The starting design was an antibody Fv that sat against an acidic, largely β-stranded face of an OB domain-containing protein, mainly through CDR-H2 and CDR-H3. All structures here are models, and every verdict on binding comes from a computed assessment of the interface, not a measurement.

Target: MPDDLDSDMKQFKRAPAVEKKIKDINPEEDIRVRIIGSVIDKGAGSLLVDDGSGSGEIIVEDPDEFEVGDPVIVLARVLPLEDDYELRAEIIKKAKSFDINLYRLATERKDKET

Starting design: VH: EVQLQQSGAELVKPGSSVKISCKTSGDSFNNLIFNWVKQSHGKSLEWIGNIVLRLDTVRYNQKFKGKATLTVDKSSSTAYIQLNSLTSEDSAVYYCARQRFPNYGGGRVSPLYWGQGTTLTVSS VL: DIVMTQSPASLSASVGDTVTITCRASEFIDDKLTWYQQKQGGSPQLLVYAASNLEDAVPSRFSGSGSGTQFSLKINRLQPEDFGTYYCQHNSILSSAFGGGTKLEIK

Here is the predicted structure of the unmutated complex.
Amino acid sequence: MPDDLDSDMKQFKRAPAVEKKIKDINPEEDIRVRIIGSVIDKGAGSLLVDDGSGSGEIIVEDPDEFEVGDPVIVLARVLPLEDDYELRAEIIKKAKSFDINLYRLATERKDKET
Amino acid sequence: EVQLQQSGAELVKPGSSVKISCKTSGDSFNNLIFNWVKQSHGKSLEWIGNIVLRLDTVRYNQKFKGKATLTVDKSSSTAYIQLNSLTSEDSAVYYCARQRFPNYGGGRVSPLYWGQGTTLTVSS
Amino acid sequence: DIVMTQSPASLSASVGDTVTITCRASEFIDDKLTWYQQKQGGSPQLLVYAASNLEDAVPSRFSGSGSGTQFSLKINRLQPEDFGTYYCQHNSILSSAFGGGTKLEIK
């Protein structure tokens, strides 16, 4: 389940981040998403992140802080575009002690039950 | 619907260089990822590297660093591999193979879709 | 560098048999595994992507399974046109790696 609202913020000023698989992001409903995955490539102003369900380009301010292979947790805004959407990182952190593979297996079981 | 057309067979002398082309049609060129693969006679497929057009990144199998250089010409929708300092061990069929860059909608990186191959023979 | 270990290297079977080819990844690759068939003189052709999804027009006697590090391609009711070489591939932008291939010979 996604976390509740940020404890430091008023619940009405900012939408809470919803944990989503990249394949399931809906720009008509989702405002902020939490993505957990691995960096698989780097552009000049973006990272390509794979979460097991798919891959998505995420716009970041400083992609040079990250290396290919890094496990990451991303809080991203979903910004609708005319025919698509973009993901823009508000917060991105390396997940040093996090076992990405174990996490993916656990979330796969949940998806199959629904 | 996307077709890859590779340049024709090459017969070259040791020590020379060759440049093999792979022209595409039917898709947005900038959303493609081009892979190059070597297949020596009677042997398995060896991944040489790729070029990710959308991110402007090039990646090589360590075995082929210094041997192969991957480039693109966006104006002609053509990808290239240049092979240098050729020896008889470079004789093989070379394939280009493309993938589609995943969209923001969380698409998978597609499987490889292959060109017809280019036979390179390095002979005295 | 991820190494794909494919077995067997060669396989002889009769028309009508069921055969299984296996592929093991040296690291976890989730479902990022693709199977190709290559007939003599041709380019590799896609059979199965994302471990278990059949490409359009591929006969249903082909099936892929597995995730993580262990994968299989199964061919039921082997037909004469199934003769050729089969390759698994770790389908990744980071480093695409192929198995050593399985030459399927029909007796």

Numbering is sequential along each chain; binder residues are marked VH or VL, and unmarked ones are the target's. VH R54 and VH R59 formed salt bridges with E57 and D41, respectively. VH L55 lay against D41 and G43, and VH T57 hydrogen-bonded to D41. VH F101 covered L48 and E57, while VH Y104 lay along D84 to E86, hydrogen-bonding to E57 and Y85. VL L94 rested on I40 and V68.

When VH G107S and VL L94F were applied in the first round, predicted binding weakened sharply. The glycine had only grazed G54 and S55. Phenylalanine may have been too bulky for the leucine's place on I40 and V68, but the variant could not be placed reliably, so neither mutation could be singled out.

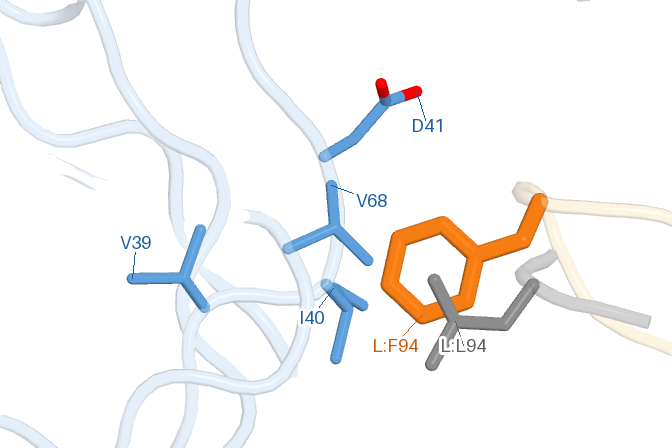
VL L94F near target I40 and V68, with the old side chain gray, the new one orange and the target's residues blue. Here and below, any dashes link polar atoms that lie close in one sampled model; only those that persist from model to model count as bonds in the text.

The outcome of VH N103Y, VL I93R and VL L94F was a greatly destabilized modelled complex, again without a dependable pose. VH N103 had been at the fringe of S55, and VL I93 at that of I40, D41 and L48. The recurrence of VL L94F made it a suspect, though all three mutations added bulk.

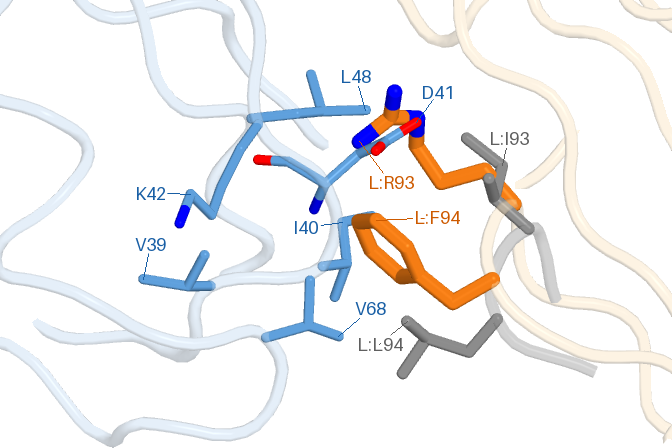
VL L94F and VL I93R, overlaid on the earlier pose, near target I40, D41, L48 and V68.

Next to the starting design, the variant with VH Y104F and VL L94V was predicted to bind about equally well. The phenylalanine lost the tyrosine's hydrogen bonds and kept only D84, while the valine kept I40 but not V68. Apparently neither the hydroxyl nor the leucine's full reach was essential. The starting design stayed.

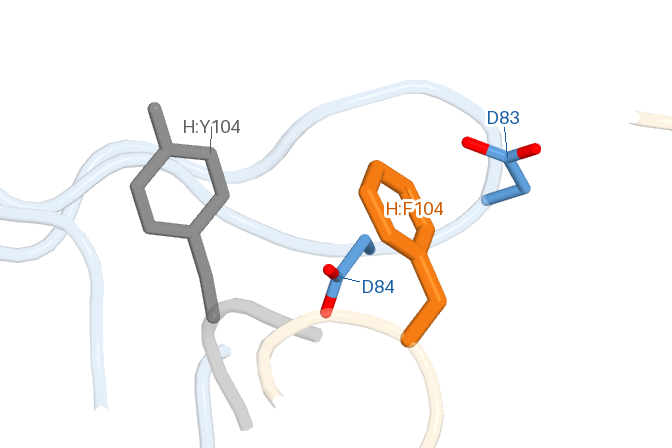
VH Y104F near target D83 and D84, with the old binder overlaid on the new pose.

What VH L55V and VH F101H did to predicted binding was weaken it severely. No trustworthy pose emerged. Shortening the leucine on D41 and G43, or putting a more polar ring over L48, could each have cost nonpolar contact.

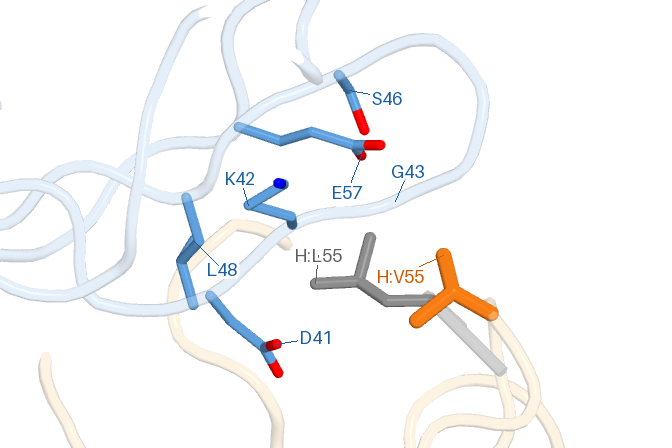
VH L55V, overlaid on the earlier pose, near target D41, G43 and L48.

With VH F101H, VH N103H and VH G105R applied, modelled binding again fell steeply and the pose was unresolved. VH G105 had skimmed I22, K23, D84 and Y85, where arginine may not have fitted. VH F101H had now appeared in two such variants, though never alone.

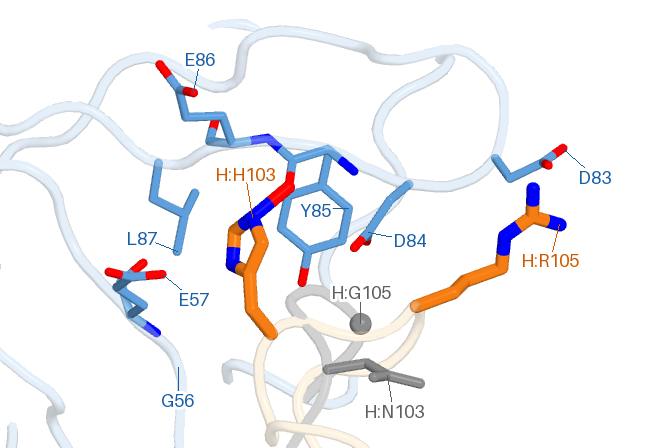
VH N103H and VH G105R near target E57, D84 and Y85.

The combination of VH P102S, VH Y104R and VL E55G stabilized the predicted complex and became the best design so far. The pose shifted. Where the tyrosine had bonded to E57, the arginine formed a salt bridge with E28 and hydrogen-bonded to the backbone of D83 and D84, plausibly a better match for this acidic patch. The serine left the proline's spot on S55 for the edge of D84. VH R54 gained a salt bridge with D84, although VH T57 lost its bond to D41. VL position 55 made no lasting contact either way, and the credit could not be divided.

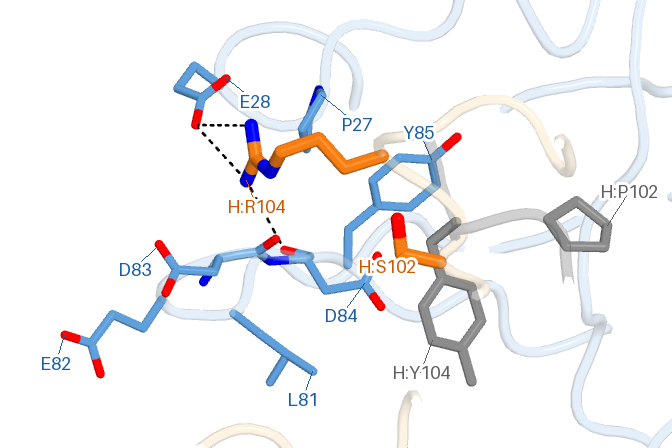
VH Y104R and VH P102S near target E28, D83, D84 and Y85.

Against that design, the variant with VH L55M and VL D31N was expected to bind better, and both mutations were carried forward. Methionine kept the leucine's contacts with D41, L48 and E57 and its backbone bond to A44, and added G43 and L47, as a longer, flexible side chain might. VH S102 now hydrogen-bonded to D84 and the D83 backbone, and VH R104 traded its D83 backbone bond for one to L81. VL position 31 stayed clear of the target.

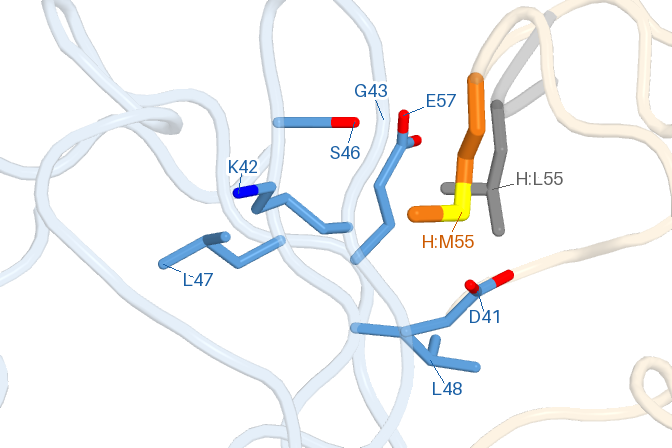
VH L55M among target D41, G43, L47, L48 and E57.

VH N31S and VH V52N strengthened predicted binding further, giving a new best design so far. The contacts did not explain this: neither position steadily touched the target, and VH G107 even lost a backbone bond to S55. An indirect effect on loop shape was possible.

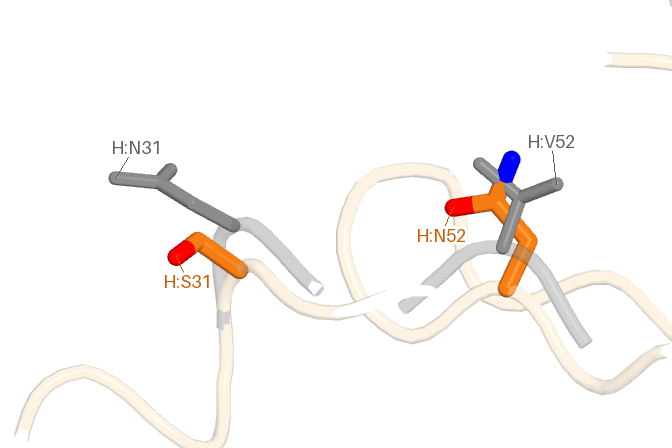
VH N31S and VH V52N, with no target residue close enough to draw.

When VH M55L and VH S102L were introduced, the computed interaction became much weaker. Returning to leucine at VH 55 gave up G43 and L47, while VH L102 still touched D84 but lacked the serine's hydrogen bonds. A new salt bridge from VH R100 to D83 did not compensate. Since VH L55 had served in earlier designs, I suspected mainly the nonpolar side chain beside the aspartates.

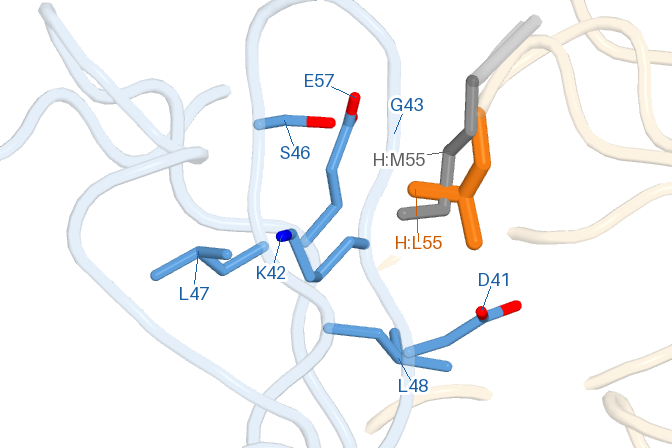
VH M55L near target G43, L47 and L48.

The pairing of VH D56G and VL N31D left the modelled complex about as stable, and was not kept. Glycine lost the aspartate's contact with A44, apparently at little cost. The tolerated VL reversion also suggested that methionine had driven the earlier gain.

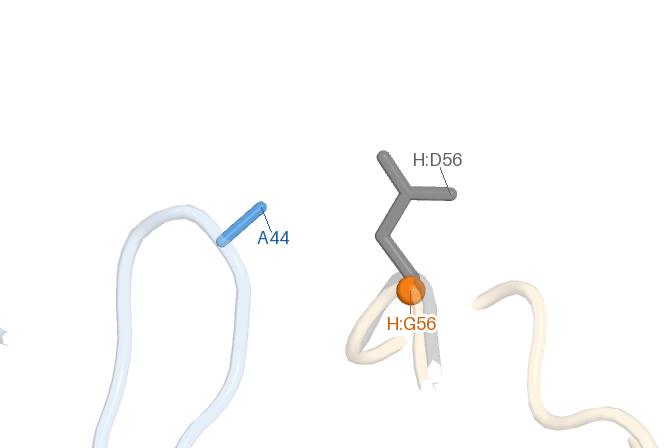
VH D56G beside target A44.

Compared with the best design so far, the variant with VH R54K and VH T57D was predicted to bind far worse. Lysine held E57 but lost D84, which arginine's broad guanidinium had bridged at the same time. The aspartate brought negative charge close to D41, where threonine had been neutral. Either could have hurt, and VH S102 also lost part of its hold on D83 and D84.

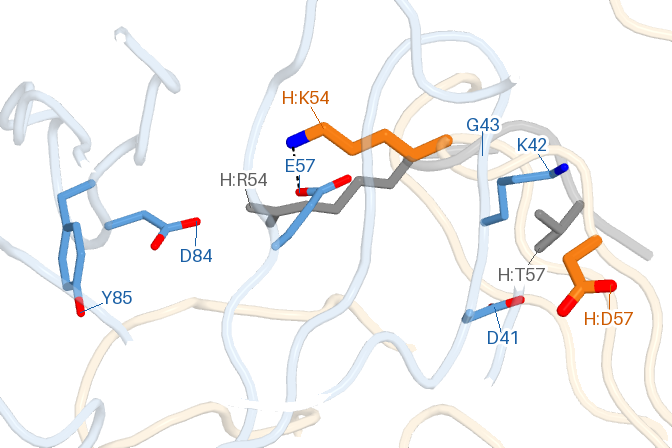
VH R54K and VH T57D near target D41, E57 and D84.

VH F101Q with VH R104T weakened predicted binding. VH F101 was by now peripheral, and the glutamine was too. Threonine still touched D84 and Y85 but lost the E28 salt bridge and the backbone bonds to L81 and D84, making it the likelier cause.

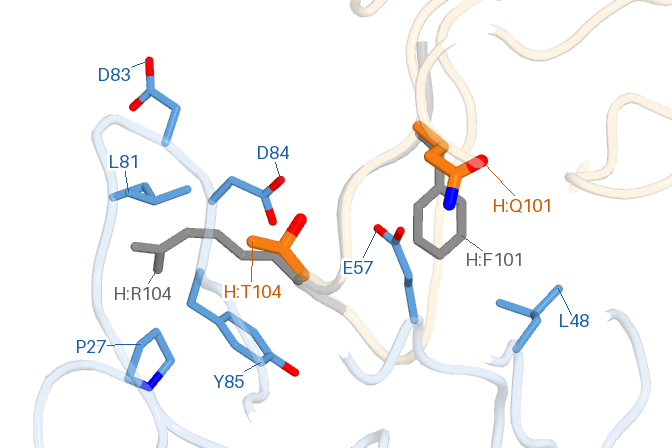
VH R104T and VH F101Q near target E57, L81, D84 and Y85.

Once VH N103D and VH R104S were applied, expected binding dropped sharply. VH N103 had hydrogen-bonded to the backbone of E57 and Y85. Aspartate kept the E57 bond but not the side-chain bond to Y85, and put negative charge beside E57 and D84. Serine bonded to D84 but could not reach E28. Repulsion probably compounded the loss of the arginine.

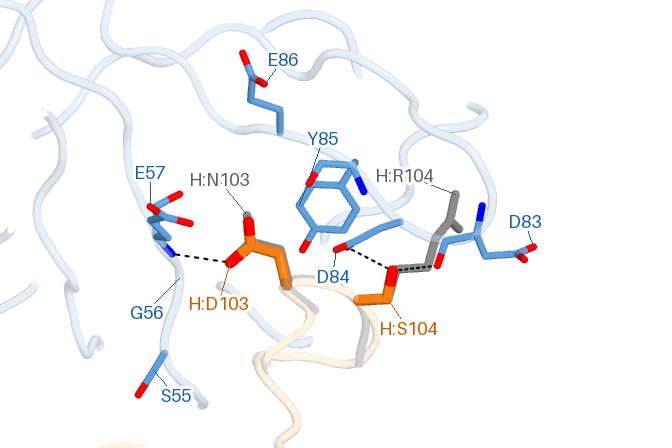
VH N103D and VH R104S near target E57, D84 and Y85.

The computed effect of VH S102R and VH G106L was a greatly destabilized complex, despite new contacts. Arginine exchanged the serine's hydrogen bonds for a salt bridge with D83, and leucine reached I22 and K23 while keeping the glycine's backbone bond to S55. However, VH N103 and VH R104 lost bonds to Y85 and L81, respectively, suggesting that the added bulk disturbed the loop's fit.

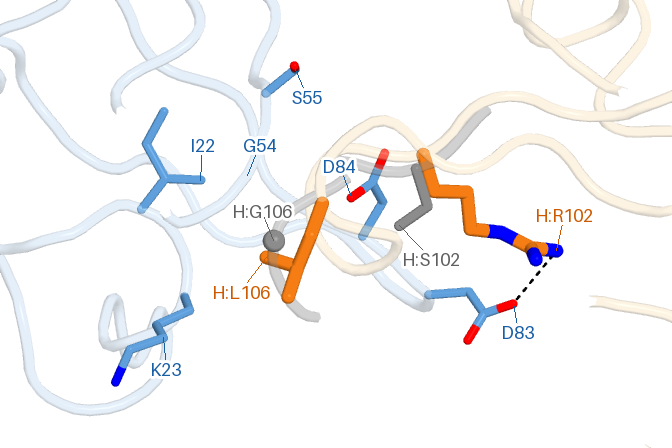
VH S102R and VH G106L near target I22, K23, S55, D83 and D84.

Relative to the best design so far, the variant with VH R54E and VH R104H was predicted to bind worse. Glutamate replaced the salt bridges to E57 and D84 with a like charge beside E57. Histidine lay against P27, D84 and Y85 without bridging to E28. Both changes removed positive charge from an acidic site, a plausible reason for the decline.

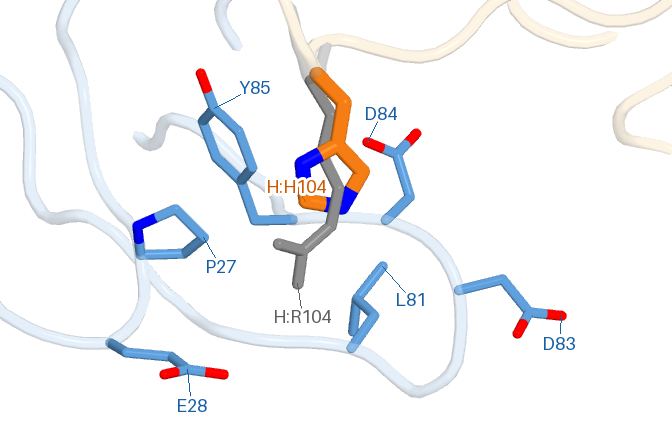
VH R104H near target P27, E28, D84 and Y85.

The best design overall came from the eighth round and carried VH N31S, V52N, L55M, P102S and Y104R with VL D31N and E55G. It had a confidently modelled interface and was predicted to bind far better than the start.

Final design: VH: EVQLQQSGAELVKPGSSVKISCKTSGDSFNSLIFNWVKQSHGKSLEWIGNINLRMDTVRYNQKFKGKATLTVDKSSSTAYIQLNSLTSEDSAVYYCARQRFSNRGGGRVSPLYWGQGTTLTVSS VL: DIVMTQSPASLSASVGDTVTITCRASEFIDNKLTWYQQKQGGSPQLLVYAASNLGDAVPSRFSGSGSGTQFSLKINRLQPEDFGTYYCQHNSILSSAFGGGTKLEIK

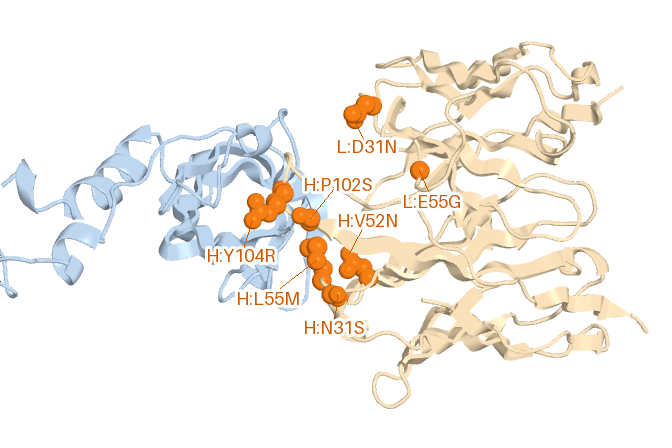
The whole final complex, with the target pale blue, the binder pale orange and side chains that differ from the start as orange spheres.

The predictions favored arginines placed to meet this target's carboxylates: VH R54 between E57 and D84, VH R104 at E28, and VH R59, which was never varied, at D41. They favored small, neutral hydrogen-bonding residues at VH 102 and 103, against D83 to Y85, and a flexible hydrophobic side chain at VH 55, over G43, L47 and L48. VL I93 and VL L94 completed the cover of L48. With the caveat that mutations were always tested in combination, the models argued against acidic side chains at VH 54, 57 and 103, shorter replacements for VH R54 and VH R104, and added bulk at VH 102, VH 105 to 107 or VL 94, even when it brought a new contact.